# Reading a nanobody interface with the protease Prp

The target is the ribosomal processing cysteine protease Prp from Lactobacillales, possibly a single domain of it. The binder is a 121-residue nanobody.

Target sequence: MIKVQFKENQDKHFVSMEISGHAMAGDYGEDVVCAGVSALSIALVNNLERMAGIQALVESDPEAGYLYVELPRELTAEQRALVDILFEQCQLALKEDIASNYPDYVQYVQG

Starting nanobody: QVQLVESGGGLVQAGGSLRLSCAASGFTDSNYSTHWYRQAPGKEREWVAAIFVIKGPTHYADSVKGRFTISRDNAKNTVYLQMNSLKPEDTAVYYCNVKIQRGLKIGAEYWGQGTQVTVSA

Predicted starting complex, target first:
Amino acid sequence: MIKVQFKENQDKHFVSMEISGHAMAGDYGEDVVCAGVSALSIALVNNLERMAGIQALVESDPEAGYLYVELPRELTAEQRALVDILFEQCQLALKEDIASNYPDYVQYVQG
Amino acid sequence: QVQLVESGGGLVQAGGSLRLSCAASGFTDSNYSTHWYRQAPGKEREWVAAIFVIKGPTHYADSVKGRFTISRDNAKNTVYLQMNSLKPEDTAVYYCNVKIQRGLKIGAEYWGQGTQVTVSA
């Protein structure tokens, strides 16, 4: 079971994303869902850099089935606006397009 | 030069305990994880546990969950694996492994030479 959790600060801005229980290899159905989760999460980290110029803190291990992404505490207003969009896009896709459609494989954990 | 030195292996009867240590030196990276793997004769290497240095979460393989505890002493740059309620199936060479995190990728990976754990019936 893949678990996905997003966290927000007191001002309702995203702070972090955590994914656990992610198996990099498995059955065919599980492989497709895992690929979707991986693509969305990889894109988030890379697009934070490409589009917002942000180097997030990343902890990742395929063996543990774990990915953690944390935003820097100090962002400009322009960076924060763009980061909020990037995180929201990822959050909505993981919650509404993946977890909602594949509840046997992915659980969205309410933050 | 990176060095990972495991210690604490030995012979123990089923139900017993051992504490493994992995002393690390020779790298200055601040974002990394430390893992224990094990390999029994004739079997593939198996991941056992992990600890991350920044957030600090611990993770365990299902076969050891509740019996093994991974922990870190930052002052000594040493990671421990406390192994309780040992079973004969835990018999293996235990390896310390450090993975240096570089964004989404592992920038470098280091292995110790291993320490033998033997659990007798």

The site centres on target strand residues L57 to D61 and Y66 to Y68, with E18 nearby and helical patches at I42, V45, E63 and A64. Numbering runs sequentially along each chain rather than following an antibody scheme.

All structures and binding effects here are computed, and only experiments could confirm them. Each step changes the nanobody and is compared with the best design so far, whose sequence is replaced only after an improvement.

## Step 1: K to R at position 55

What happens when one positive side chain replaces another in CDR2?

Result: The variant is predicted to bind more tightly, and R55 is carried forward. K55 lies against target Y68 and makes a backbone hydrogen bond to E59. R55 keeps the Y68 contact, forms salt bridges with target E18 and E59, and hydrogen bonds to Y66. Arginine's broad guanidinium group can serve several partners, which probably outweighs the loss of binder I54's contacts with E59.

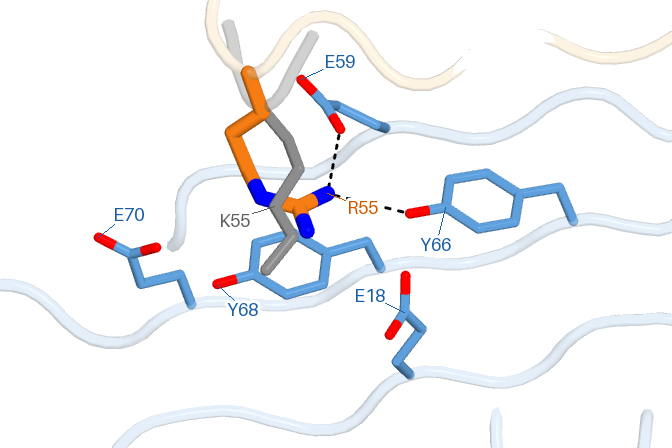
K to R at position 55, with the old side chain gray, the new one orange, and target residues including E18, E59, Y66 and Y68 blue. These views use one predicted model apiece and draw its polar contacts as dashes; some don't hold up in repeat predictions, and the text doesn't count them.

## Step 2: V to I at position 53, P to S at 57, K to E at 105

How do two CDR2 substitutions fare alongside a charge reversal in CDR3?

Result: This design is superior by the score, so all three are kept. P57 only rests against target Y66, whereas the hydroxyl of S57 allows a hydrogen bond. I53 grazes target E59, and position 105 has no lasting contact before or after. Binder I54 regains its E59 contacts and F52 reaches target A64, though R55 loses its salt bridge to E59. Credit cannot be assigned to any one substitution.

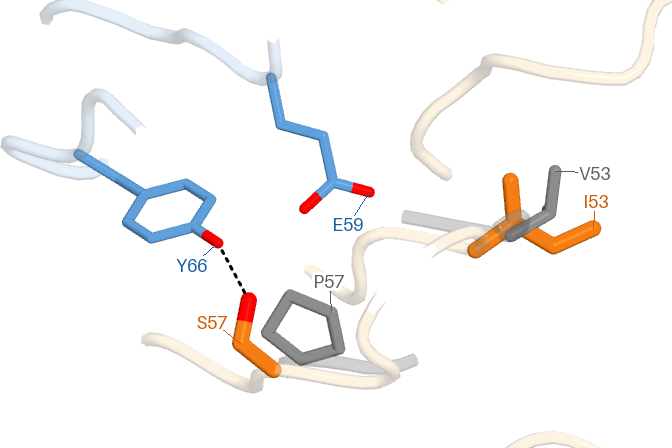
P to S at position 57 and V to I at 53, with target E59 and Y66.

## Step 3: N to R at position 31, R to Y at 55, S to T at 57

What follows from larger or differently shaped side chains in CDR1 and CDR2?

Result: Predicted binding is far weaker, and no reliable placement emerges. The replaced residues hydrogen bond to the backbone of target V58 (N31), form a salt bridge with E18 (R55) and hydrogen bond to Y66 (S57). Tyrosine cannot supply that salt bridge, but any of the three could be responsible.

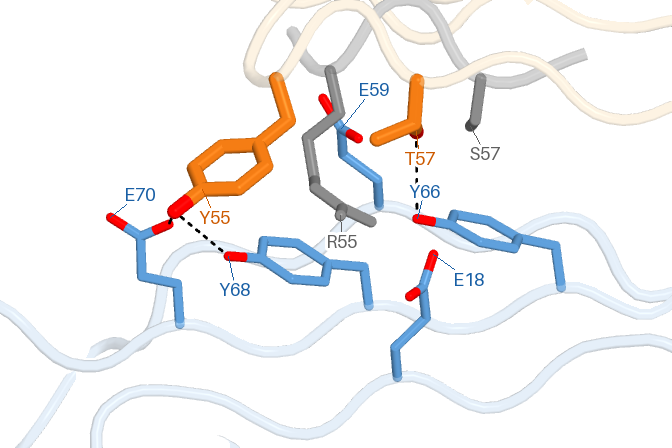
R to Y at position 55 and S to T at 57, near target E18, E59, Y66 and Y68.

## Step 4: S to D at position 30

Does a negative charge in CDR1 matter?

Result: The score is essentially unchanged, and S30 stays. Neither side chain makes lasting contact with the target, so the charge probably has little to act on.

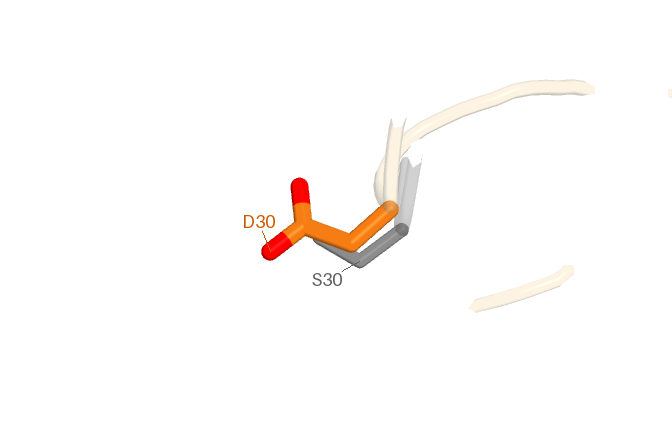
S to D at position 30, with no target residue close enough to draw.

## Step 5: R to K at position 55, S to T at 57, L to F at 104

How do three chemically conservative swaps in CDR2 and CDR3 add up?

Result: The variant is far inferior by the score. K55 pairs with target E70 instead of E18 and lacks arginine's hydrogen bond to Y66. T57 still bonds to Y66, and F104 adds target L67 to leucine's partners, I42 and V45. Meanwhile binder I54 lets go of E59. Reverting to lysine may contribute, consistent with step 1, but its effect is not isolated.

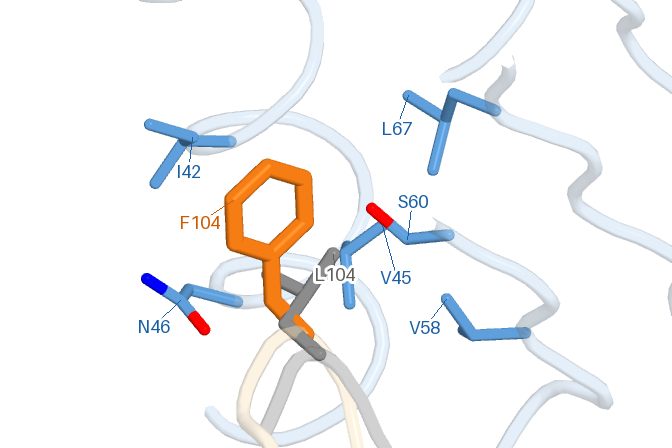
L to F at position 104, among target residues including I42, V45 and L67.

## Step 6: H to V at position 59

What does a smaller, nonpolar side chain do here in CDR2?

Result: Predicted binding is about the same, so H59 remains. Histidine touches target A64 and Y66, while valine reaches only Y66. Gains elsewhere, including a hydrogen bond from binder H35 to target D61, may offset the lost packing.

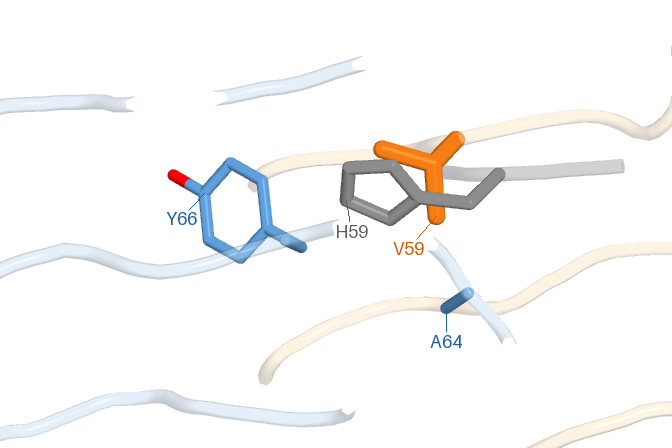
H to V at position 59, beside target A64 and Y66.

## Step 7: N to W at position 31, S to M at 57, L to N at 104

What if polar and nonpolar character are exchanged in all three loops?

Result: This variant is predicted to bind much more weakly, and its position on the target is uncertain. The hydrogen-bonding side chains N31 and S57 become bulky and greasy, while polar asparagine replaces the leucine covering target I42 and V45. Each is a plausible mismatch.

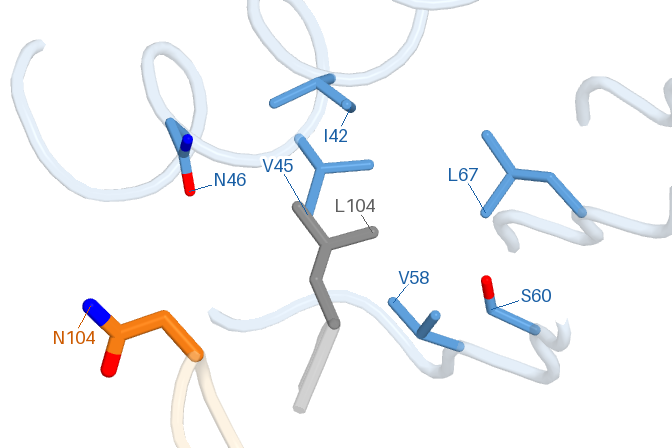
L to N at position 104, overlaid on the earlier design's pose near target I42 and V45.

## Step 8: H to Y at position 35

How does a larger ring fare in CDR1?

Result: It is far inferior by the score, with no dependable model of the complex. H35 sits against target D61. The longer tyrosine may not fit there, although no new contacts are available to check this.

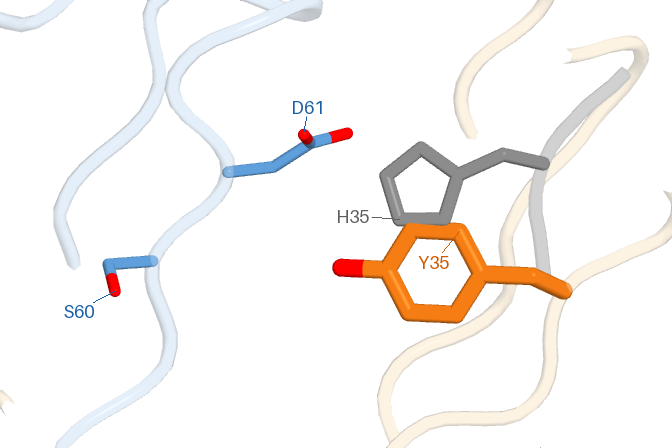
H to Y at position 35, near target S60 and D61.

## Step 9: F to Y at position 52

What difference does one hydroxyl make in CDR2?

Result: Binding is predicted to be far weaker. F52 lies across target E59, S60, D61, A64 and Y66. Y52 adds hydrogen bonds to S60 and D61 but no longer reaches A64, and binder I54 loses its contacts with E59. Accommodating the hydroxyl may shift the loop. Extra hydrogen bonds do not guarantee a better fit.

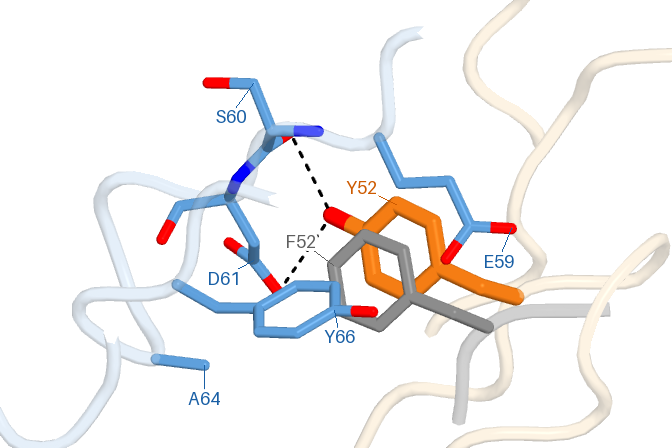
F to Y at position 52, against target E59, S60, D61, A64 and Y66.

## Step 10: N to L at position 31, S to W at 57, Q to M at 101

What comes of adding a hydrophobic residue to each loop?

Result: The design is much inferior by the score and cannot be placed with confidence. N31, S57 and Q101 hydrogen bond to target V58, Y66 and S60, respectively. Their replacements are poorly equipped to reproduce those bonds, and tryptophan may also crowd the site. Their separate effects are unknown.

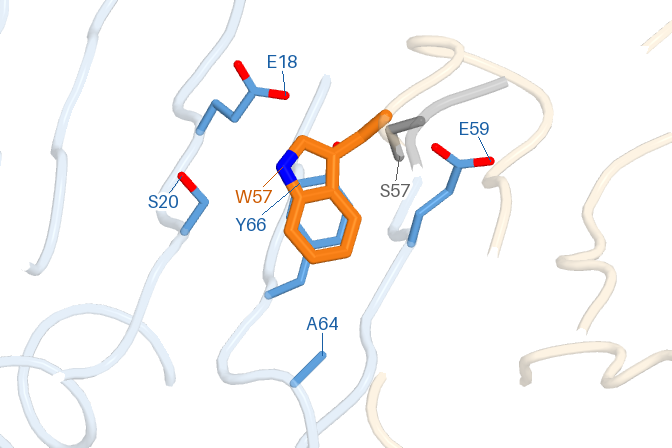
S to W at position 57, near target residues including E18, E59 and Y66.

## Step 11: F to R at position 52

How does a positive charge fare at this CDR2 position?

Result: Predicted binding weakens sharply, and no trustworthy arrangement is found. Although acidic target E59 and D61 are close by, a flexible, charged chain probably cannot replace the packing of the phenyl ring.

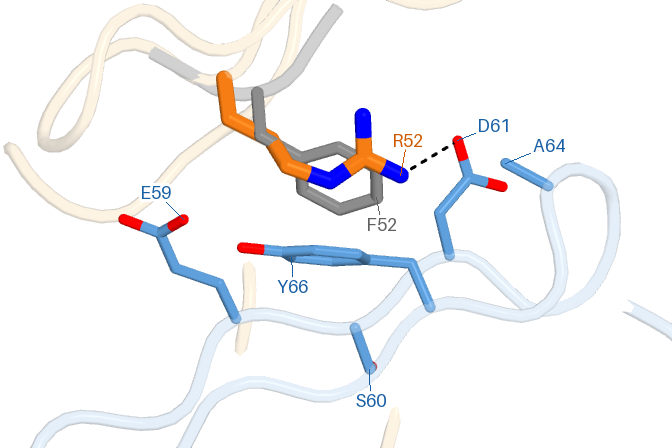
F to R at position 52, with target E59, S60, D61, A64 and Y66.

## Step 12: F to I at position 52, K to Y at 99, Q to R at 101

What does an aliphatic residue in CDR2 do when paired with two CDR3 substitutions?

Result: The combination is far inferior by the score, leaving the binding geometry unresolved. It removes the F52 ring, K99's light contact with target D61, and the glutamine that bonds to the S60 backbone. Isoleucine may cover too little surface, but the other substitutions prevent a firm conclusion.

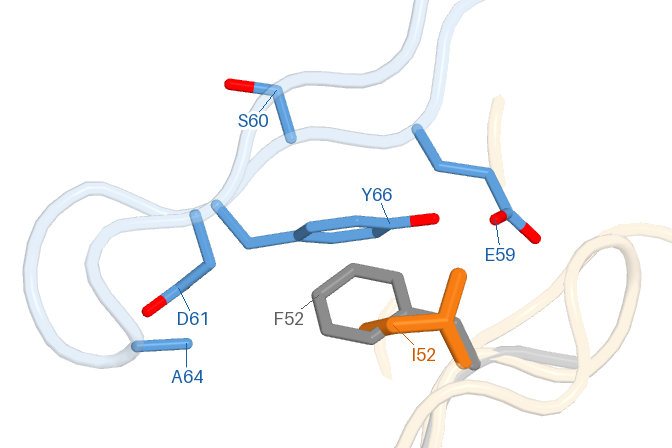
F to I at position 52, overlaid on the earlier design's pose beside target E59, S60, D61 and Y66.

## Step 13: I to V at position 53, E to V at 105, E to Q at 109

What is the effect of trimming a CDR2 residue and removing two CDR3 charges?

Result: Predicted binding hardly changes, and the substitutions are not kept. V53 brushes target E59 just as I53 does, while positions 105 and 109 stay out of regular contact. This hints that S57 matters most in step 2, without proving it.

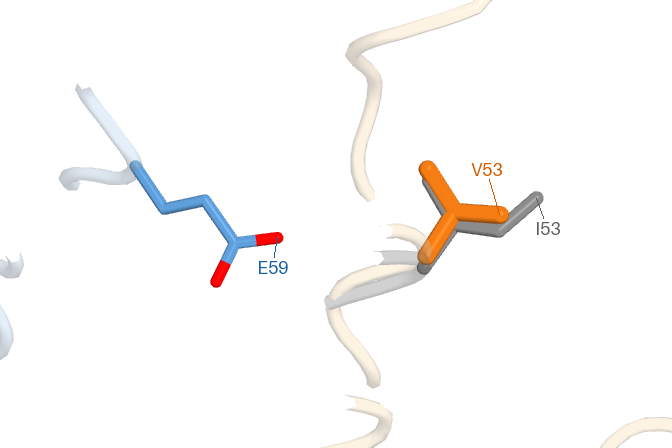
I to V at position 53, next to target E59.

## Step 14: H to R at position 35, I to K at 54, H to W at 59

How do two positive charges and a larger ring fare across CDR1 and CDR2?

Result: The variant is predicted to bind more weakly. R35 gains a salt bridge with target D61 and a hydrogen bond to the S60 backbone, and W59 keeps histidine's partners, A64 and Y66. K54 still touches target L57 but loses isoleucine's packing and backbone hydrogen bond with E59. That loss, or the burial of new charges, may outweigh the gains.

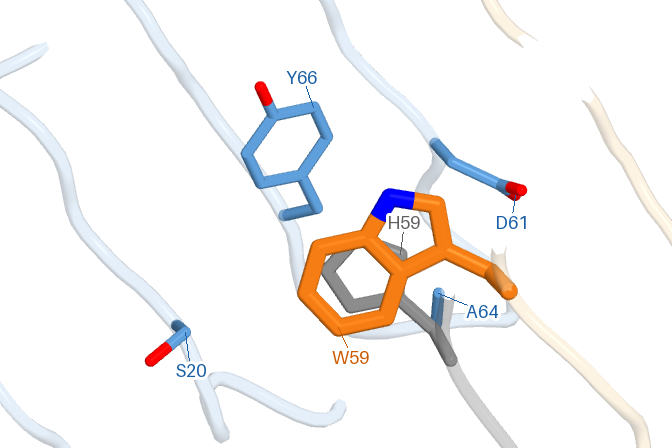
H to W at position 59, near target residues including A64 and Y66.

## Step 15: I to D at position 53

Does an acidic side chain suit this CDR2 position?

Result: It is inferior by the score. Both residues only skim target E59, and binder F52 loses contact with A64. Since valine appears tolerated here, repulsion from E59 or a disturbed loop is a more likely cause than smaller size.

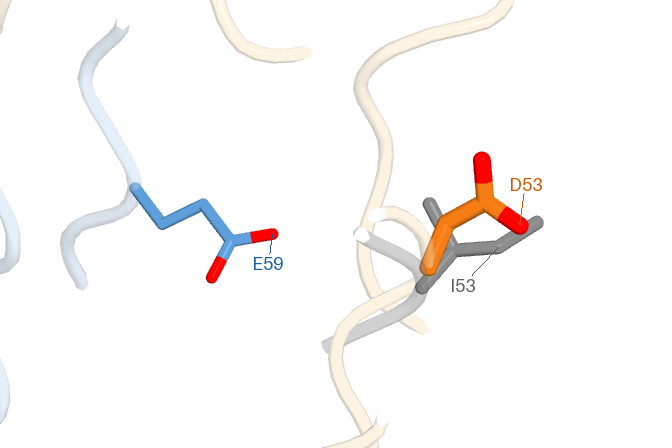
I to D at position 53, next to target E59.

## Step 16: Q to Y at position 101

What happens when a ring replaces an amide in CDR3?

Result: Much weaker binding is predicted. Y101 preserves glutamine's packing and hydrogen bond with target S60 but not its contact with E59. Binder I54 also loses E59, and F52 loses A64, suggesting that the rigid ring changes how CDR2 sits.

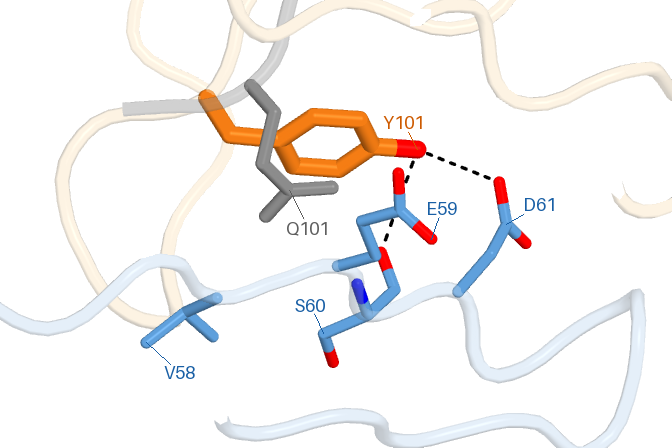
Q to Y at position 101, with target V58, E59, S60 and D61.

## Step 17: F to S at position 52

How does a small polar residue fare here in CDR2?

Result: The variant is far inferior by the score. S52 offers a hydrogen bond to target E59 in place of the ring's broad packing, and binder H35 and I54 lose contacts too. With steps 9 and 11, this suggests the site needs both the shape and the nonpolar character of phenylalanine.

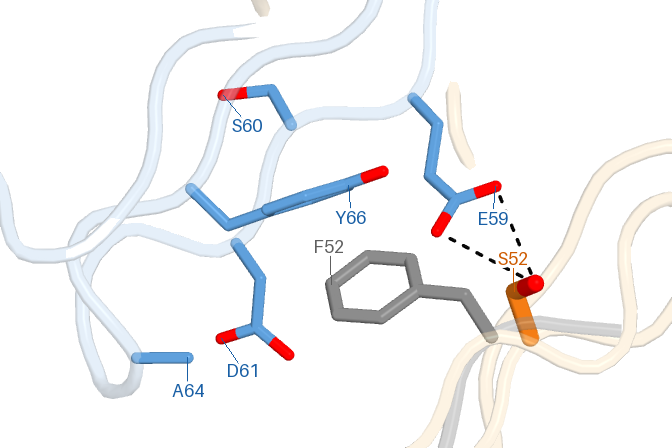
F to S at position 52, with target E59, S60, D61, A64 and Y66.

## Step 18: N to F at position 31

What does an aromatic side chain do at this CDR1 position?

Result: The design is predicted to bind more weakly. F31 leans on target L57 but gives up asparagine's hydrogen bond to the V58 backbone. That bond seems worth more than the new packing, even with binder I53 gaining a backbone hydrogen bond to E59.

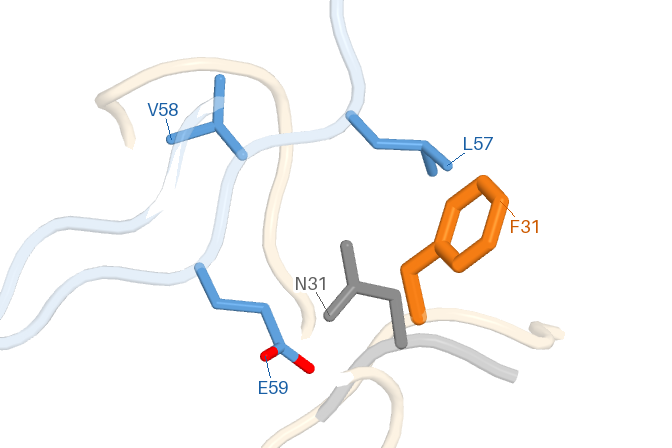
N to F at position 31, beside target L57, V58 and E59.

## Step 19: I to V at position 53, R to T at 55, L to K at 104

What if CDR2 gets shorter side chains and a positive charge moves to CDR3?

Result: Predicted binding is far weaker. V53 gains a backbone hydrogen bond to target E59, and T55 bonds to E59 and Y66, but the salt bridge with E18 is gone. K104 no longer holds onto hydrophobic target I42 and V45. Either loss could explain the decline.

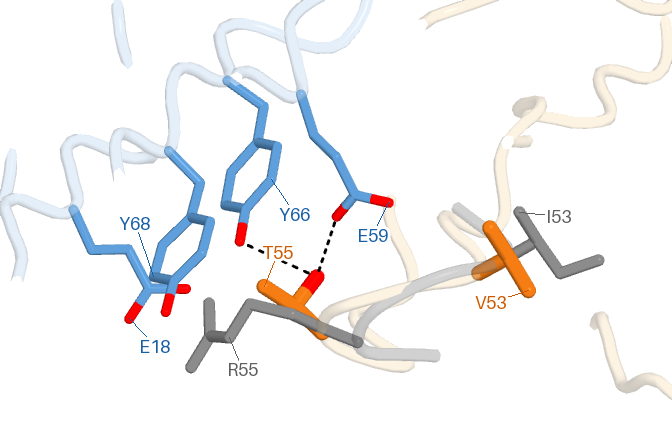
R to T at position 55 and I to V at 53, near target E18, E59, Y66 and Y68.

## The final design

The best design overall comes from step 2 and carries I53, R55, S57 and E105. It is predicted to bind far more tightly than the start, with a confidently modelled interface.

Final nanobody: QVQLVESGGGLVQAGGSLRLSCAASGFTDSNYSTHWYRQAPGKEREWVAAIFIIRGSTHYADSVKGRFTISRDNAKNTVYLQMNSLKPEDTAVYYCNVKIQRGLEIGAEYWGQGTQVTVSA

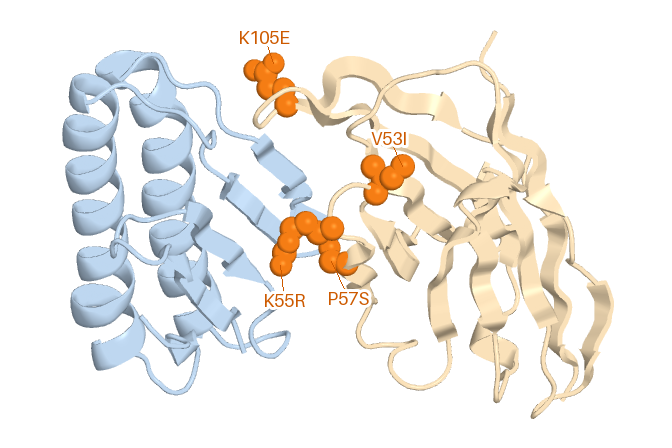
The final complex, with the target pale blue, the binder pale orange, and side chains that differ from the start as orange spheres.

## What this target wants from a binder

The predictions favor a CDR2 that fits closely along the target strands. Binder position 52 needs phenylalanine, spread over target E59 to D61, A64 and Y66. Arginine at 55 reaches target E18 and Y66, while I54 lies against L57 and E59. A small hydrogen-bonding residue appears to suit 57, though it is never tested alone.

Around this core, the predictions favor amides at binder positions 31 and 101 for the target backbone at V58 and S60, and histidine at 35 beside D61. Framework W47 covers target E63 and A64, and hydrophobic L104 covers I42 and V45, although neither is tested separately. Binder positions 30, 59, 105 and 109 look more forgiving.

The predictions argue against replacing F52, putting aromatic bulk at 31, 35 or 101, or placing an acid at 53. New hydrogen bonds and salt bridges can fail to help when they come at the expense of the existing fit.